Shaping a minibinder against an autoinducer binding domain

The target was an autoinducer binding domain-containing protein from Pseudomonas lurida, and the sequence used may be just one domain of it. The binder was a 70-residue miniprotein.

Target sequence: MFESFQLGSAELGYEYCSVLLLRTDTPSATPLFSKSSFPDIWNQHFKQNYDYQNNPIVSHCQASALHMLWSWSLFNPLPKLWEDLCRFGLQHGFSQAVHDPHGLTGILCFARKVPGHPSRGLL

Starting binder: MEIIVRVRDSKGNNYIVFKVNDKPDRAIAFVIQLPKKFPNSPGIFYLDVSKDTTEEELIKLVKEKLEELQ

Predicted starting complex, target first:
């Protein structure tokens, strides 16, 4: 269940998490798989105003498997998205990419209400 | 059919496994290690599995793969 992923995210200090799976070999506005615990008002705002084709998180995750801390500089190509994240209190997050040889890219996002990123130690 | 399970390896690392249908007759198990320390997230991989793979079988397959990768 997605709830297991949500519990794992909360153990790391992040109230919100999402999983996105995209085909990278075909342009598409619709992901193969999407689950999110982000607020419904944010998810609806995102769907109404944005897509995945020009999303800086998606572009970076397609190019790199490294953790990506969200920052204003990452969102320079689409500064309105960063402004909206800040308005909704969702700017304190990071993303992680998963690439496969079959033309799929997995994208994980984690966000928290407060600034900073917790140190876990051994968990 | 989508399956989401949590798997723990012999070293105590936690993983989340997503089984999703990639094609009408095939599925992919998408395995993600939960981060132990921010910002590092080590191993992430996928496995081709059957659409009919059960939760118990998926856990077993992922544990076997994790032992291979050490």
């Amino acid at each position: 269940m997605f709830e297991s992923f949500q519990l794992g995210s909360a153990e790391l200090g992040y109230e919100y998490c999402s999983v996105l799976l995209l085909r990278t070999d075909t342009p598409s506005a619709t992901p193969l798989f999407s689950k999110s615990s982000f607020p419904d008002i944010w998810n609806q705002h995102f769907k109404q105003n944005y897509d995945y084709q020009n999303n800086p998180i998606v572009s970076h995750c397609q190019a790199s498997a490294l953790h990506m801390l969200w920052s204003w500089s990452l969102f320079n190509p689409l500064p309105k998205l960063w402004e909206d994240l800040c308005r909704f209190g969702l700017q304190h997050g990071f993303s992680q990419a998963v690439h496969d040889p079959h033309g799929l890219t997995g994208i994980l996002c984690f966000a928290r209400k407060v600034p900073g990123h917790p140190s876990r130690g051994l968990l | 059919m989508e399956i989401i399970v949590r798997v723990r390896d012999s070293k105590g690392n936690n993983y989340i496994v997503f089984k999703v249908n990639d094609k009408p007759d095939r599925a992919i198990a998408f395995v993600i290690q939960l981060p132990k320390k921010f910002p590092n997230s080590p191993g992430i991989f996928y496995l081709d599995v059957s659409k009919d793979t059960t939760e118990e079988e998926l856990i077993k397959l992922v544990k076997e793969k994790l032992e291979e990768l050490q």

The site combined a largely hydrophobic sheet, including target V19, L21, F33, V98 and L108, with a helix bearing F5 and L12 and loops around H67 and S119. The starting binder laid its strands across the sheet and extended a loop toward target H67 and F94. All structures and binding outcomes here were computed, and none was measured.

The first trial combined I4F and N40Q, and predicted binding was essentially unchanged. Binder I4 had rested against target M1 and F2, with a backbone hydrogen bond to M1, while binder N40 had no steady partner. The variant could not be placed reliably, so its contacts were unknown. The starting sequence remained the working design.

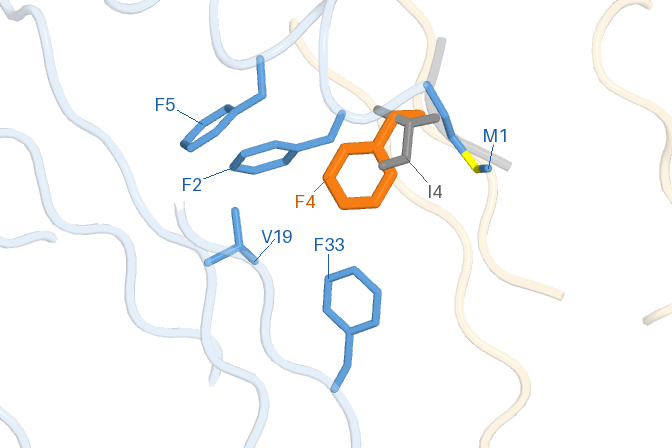
I4F near target M1, F2 and F33, with the old side chain gray, the new one orange and target residues blue. Each close-up shows one of several predicted models, with close polar atoms joined by dashes; the description keeps to bonds found in a majority of the models.

Next came P35S and P39L, which together were predicted to improve binding. Both sat in the binder's loop. Serine 35 only grazed target L12, where proline had been in firm contact, while leucine 39 exchanged target H67 for L12, F94 and S119. Removing the prolines may have freed the loop to settle its leucine against hydrophobic surface, though neither edit was tested alone. Both were kept.

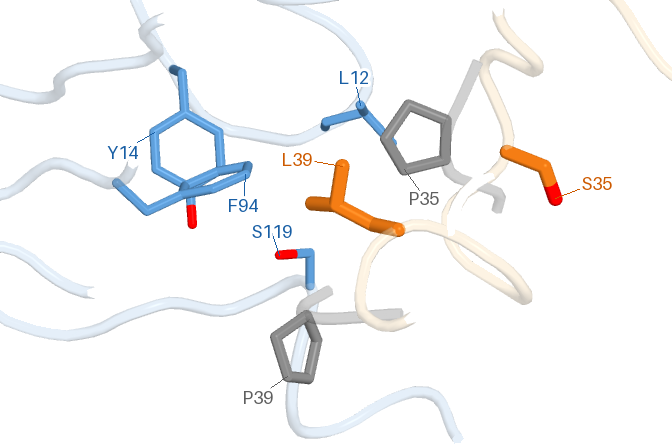
P39L and P35S near target L12, Y14, F94 and S119, with the old binder laid onto the new pose.

With K37N, predicted affinity was higher again. The binder's lysine had no steady partner, and asparagine merely brushed target S119, R120 and G121. Nearby, however, binder F38 gained a backbone hydrogen bond to target S119, and binder L34 reached target F110. Removing a positive charge near target R120 may have helped the loop settle. N37 joined the working design.

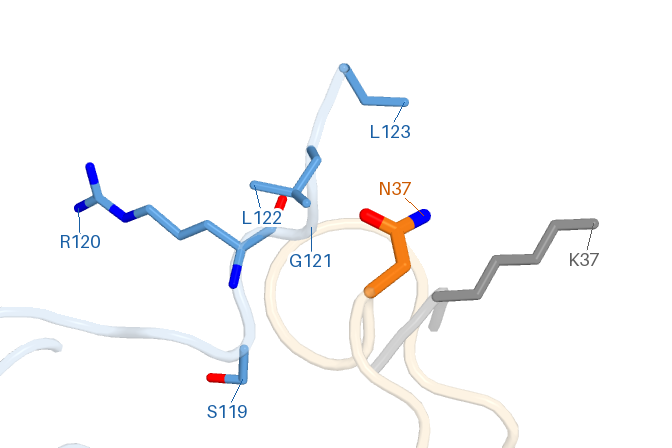
K37N beside target S119, R120 and G121.

The pair I4A and F30A scored far below the working design. On the binder's strands, I4 had covered target M1, F2 and F33, and F30 had covered L21, V98 and L104. The variant had no trustworthy placement, plausibly because alanine was too small to fill one or both patches. The edits were dropped.

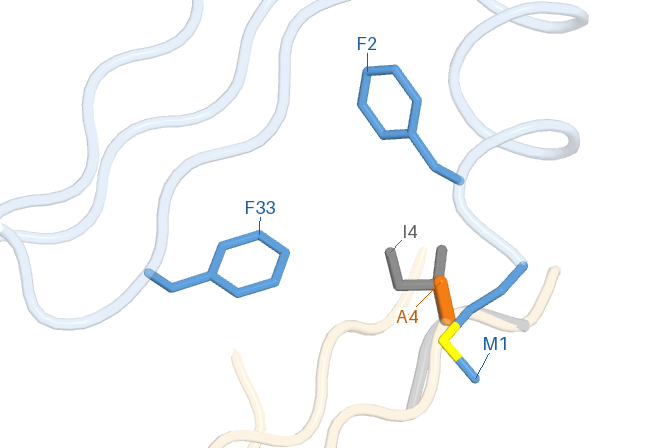
I4A near target M1, F2 and F33.

Combining N37S, L39H and I44E was also expected to reduce affinity sharply. Binder N37 had made only light contact, but L39 by now nestled among target H67, L69, F94 and H117, and binder I44 lay on target Q96 and V98. No reliable complex emerged. Polar groups at these hydrophobic contacts were a likely cost, and all three edits were discarded.

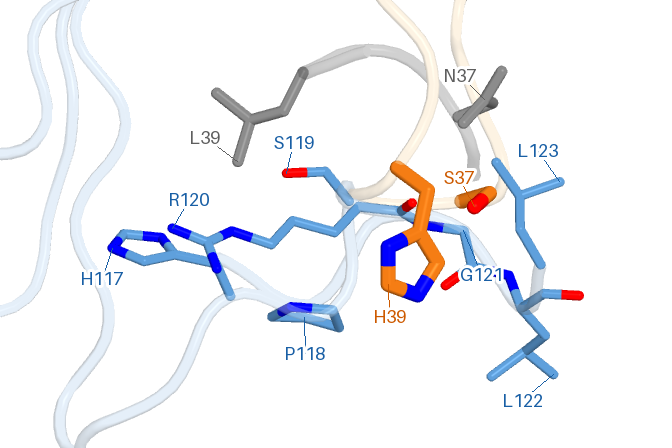
L39H and N37S near target H117, S119 and R120, with the variant laid onto the earlier design's pose.

Predicted binding was weaker with F18L and K36Q. On the binder's second strand, phenylalanine had spanned target F5, V19 and F33, whereas leucine reached only V19. In the loop, glutamine replaced a backbone hydrogen bond to target G121 with bonds to L12 and S119, and the whole binder shifted. The new bonds may not have repaid the lost aromatic coverage. Neither edit was kept.

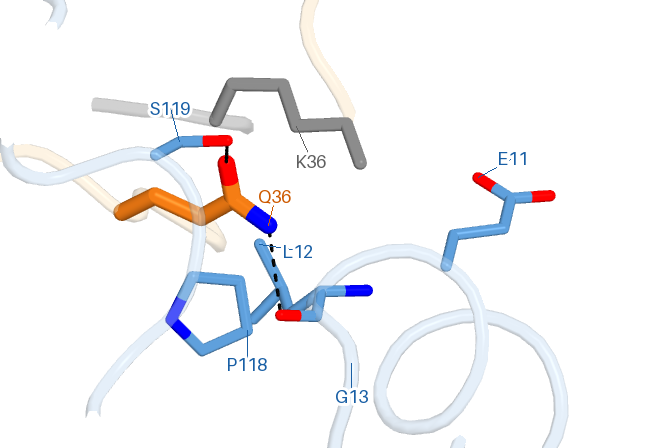
K36Q near target L12, P118 and S119.

K36H with F38Y was predicted to impair binding. Histidine 36 touched target L12 and P118 through R120, but lost the backbone bond to G121. Tyrosine 38 left target F94 and Q96 for H67 and L69, giving up its backbone bond to S119, and binder L39 lost its bond to target H67. This rearrangement of the loop probably explained the decline, and the working design stayed as it was.

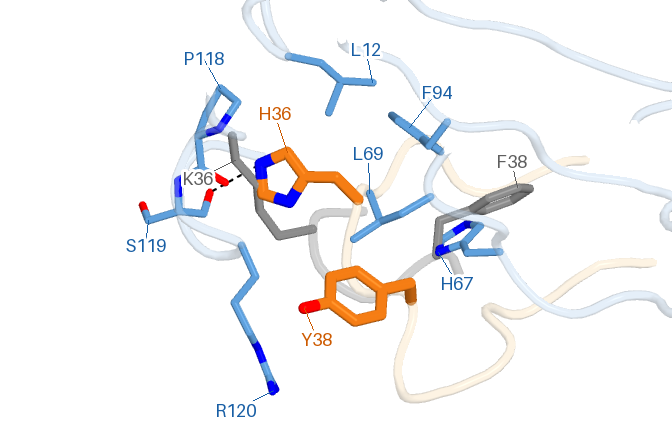
K36H and F38Y near target L12, H67, L69, F94 and S119, with the old binder laid onto the new pose.

The single edit L34I scored below the working design. Leucine in this binder loop had touched target F5, G8 and F110, and isoleucine kept F5 and G8 but traded F110 for L12. The backbone bond from binder F38 to target S119 also disappeared. Since the two side chains are the same size, branching close to the backbone seemed the likely problem. Leucine stayed.

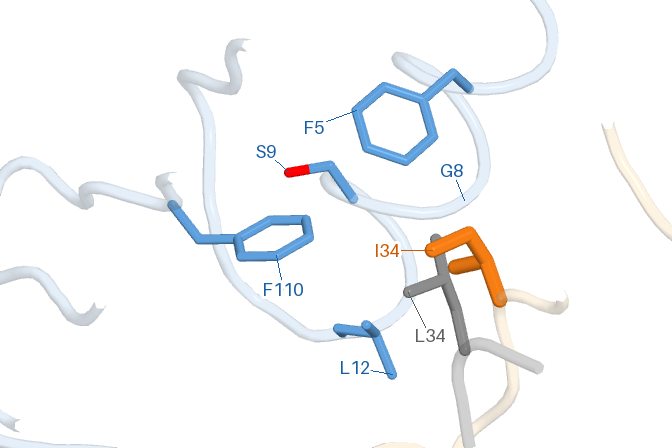
L34I among target F5, G8, L12 and F110.

For L34K, L39F and Y46F together, predicted affinity was lower. Lysine 34 abandoned leucine's hydrophobic niche to hydrogen-bond with target S4. Phenylalanine 39 still touched target H67 but lost L69, F94 and the S119 loop. Phenylalanine 46, on the binder's fourth strand, kept target D100 and added L21, V98 and H99. The binder shifted, perhaps from losing both leucine anchors, and the set was rejected.

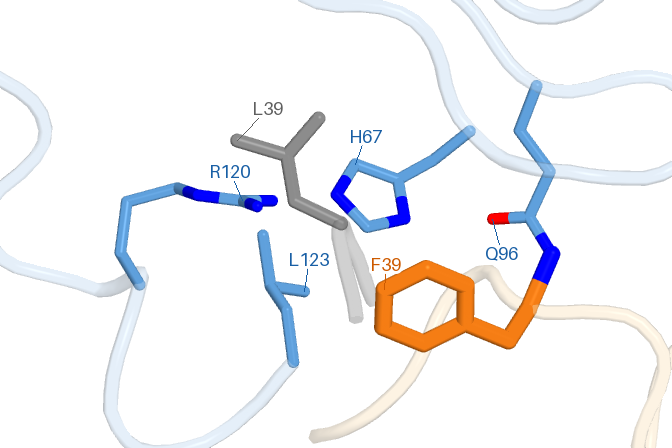
L39F near target H67, Q96 and R120, with the old binder laid onto the new pose.

N14D alone was expected to reduce affinity. Neither asparagine nor aspartate at this position on the binder's second strand steadily touched the target. Elsewhere, binder L34 lost target F5 and F110, and binder F38 lost target Q96, but the contacts did not reveal why. The edit was set aside.

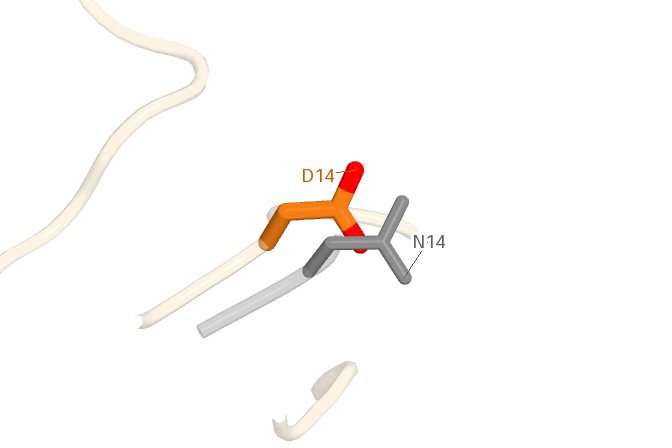
N14D, with no target residue close enough to be drawn.

The combination of E2D, F30L and V31T scored above the working design. Binder position 2 stayed against target F33, and position 31 still had no steady partner. Leucine 30 kept target V98 but released L21 and L104, while binder F18, V20 and I32 gained target F2, L32 and F5, respectively. A smaller hydrophobic residue at 30 may have let the strands seat better, though the credit could not be divided. All three were carried forward.

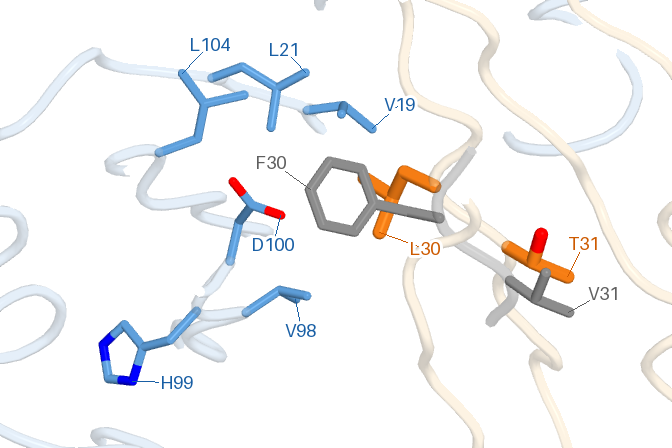
F30L and V31T near target L21, V98 and L104.

N14D returned alongside Y46T, and predicted binding was stronger. Aspartate 14 again made no steady contact. The binder's tyrosine had lain against target L21 and V98 through D100, hydrogen-bonding to the backbone of V98 and G106, while threonine only skimmed V98 and D100. Binder D48 regained a hydrogen bond to target H102, so reduced bulk may have helped. The earlier N14D result pointed toward Y46T as the useful edit, but the background had since changed. Both were adopted.

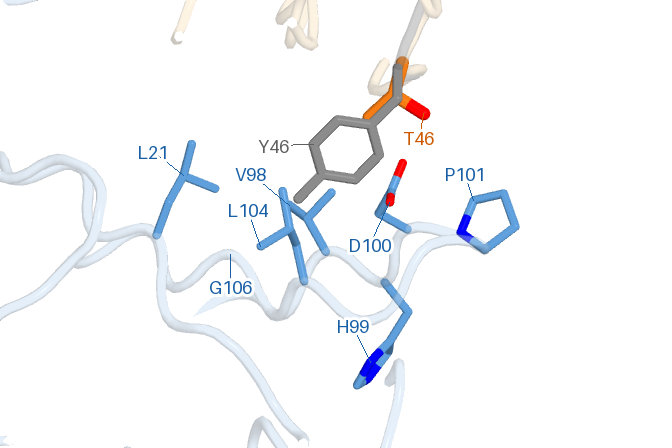
Y46T near target L21, V98, D100 and G106.

R26S with I32E was predicted to impair binding severely. On the binder's third strand, R26 had leaned on target H102, and I32 on target F5 and L108. The variant's position was too uncertain to read contacts. Burying a carboxylate against those hydrophobic residues would be costly, although losing arginine could also have mattered. Neither edit survived.

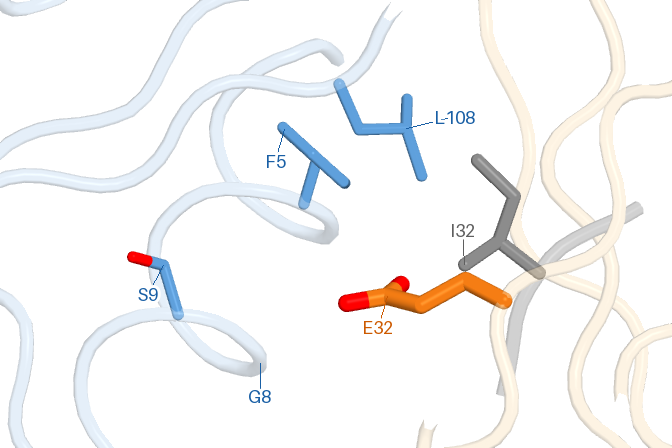
I32E near target F5, G8, S9 and L108.

N21I left predicted affinity about where it was. On the binder's second strand, asparagine and isoleucine alike scarcely reached target L32, so the extra hydrophobicity apparently had little to engage. Asparagine was retained.

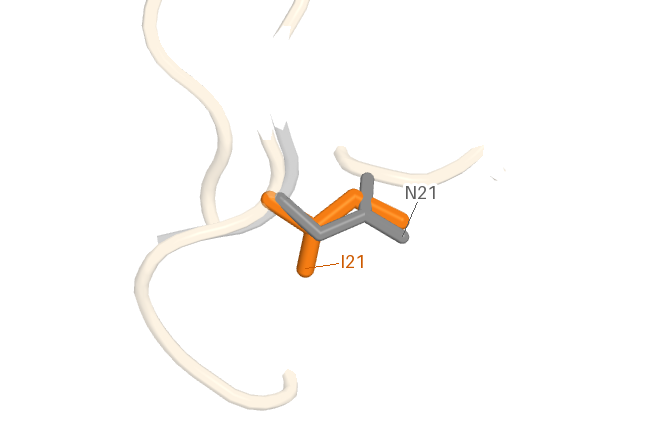
N21I, with no target residue close enough to be drawn.

With D22F and L39M, predicted binding was far weaker. Binder D22 had formed a salt bridge and a backbone hydrogen bond with target R23, while binder L39 had joined the target's H67 and S119 loops. The complex could not be modelled with confidence. Phenylalanine could not supply the charge pair, and methionine may have fitted less snugly than leucine. Both were discarded.

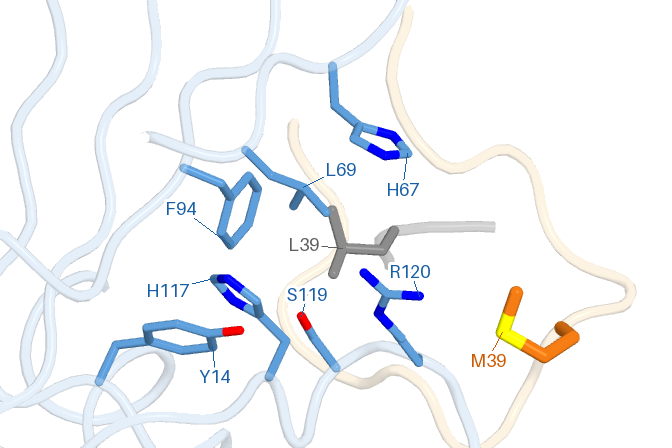
L39M near target H67, L69, F94 and H117, with the variant laid onto the earlier design's pose.

K51P was expected to enhance affinity. Neither residue in this binder loop had a steady target contact, so the interface did not explain the gain. Proline might have stiffened the loop, and it was kept.

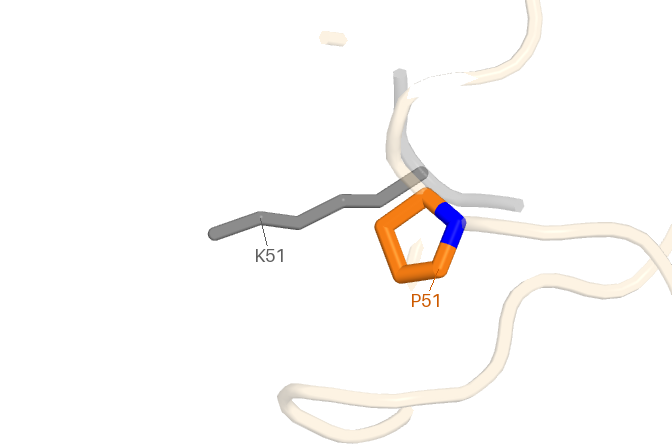
K51P, with no target residue close enough to be drawn.

That design was the best overall, carrying E2D, N14D, F30L, V31T, P35S, K37N, P39L, Y46T and K51P. Its predicted binding was far stronger than the starting binder's, and its interface was modelled with confidence.

Final binder: MDIIVRVRDSKGNDYIVFKVNDKPDRAIALTIQLSKNFLNSPGIFTLDVSPDTTEEELIKLVKEKLEELQ

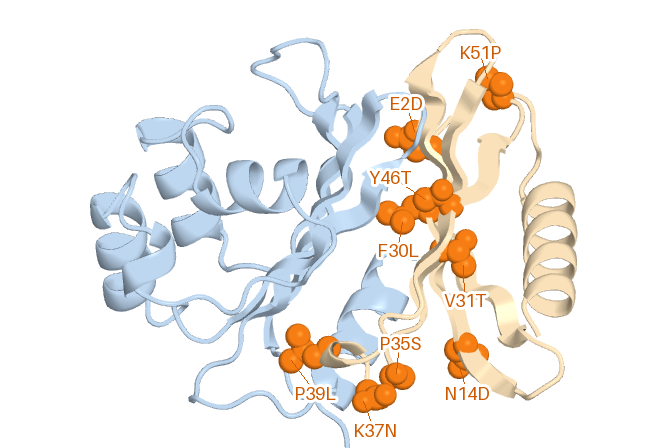
The final complex, with the target pale blue, the binder pale orange and side chains that differ from the start shown as orange spheres.

For this target, the predictions favored a broad hydrophobic face, with binder I4 and aromatic F18 against target F2 and F33, binder I32 against target F5 and L108, and binder L30 and I44 on target V98. In the binder's loop, they favored leucine at 34 by target F5 and F110, phenylalanine at 38 by F94, and leucine at 39 among H67, L69 and F94. Backbone hydrogen bonds from binder positions 36, 38 and 39 held the target's S119 to G121 stretch, helped by a neutral asparagine at binder 37. At the rim, binder D22 and R26 paired with the opposite charges of target R23 and D100, and a small threonine sufficed at binder 46.

The predictions argued against isoleucine at binder 34 and, less certainly because the edits came in groups, against stripping hydrophobic contacts down to alanine, placing charges at binder 32, 34 or 44, or giving up the salt bridge to target R23. They favored well-fitted hydrophobic side chains and preserved loop hydrogen bonds over extra bulk.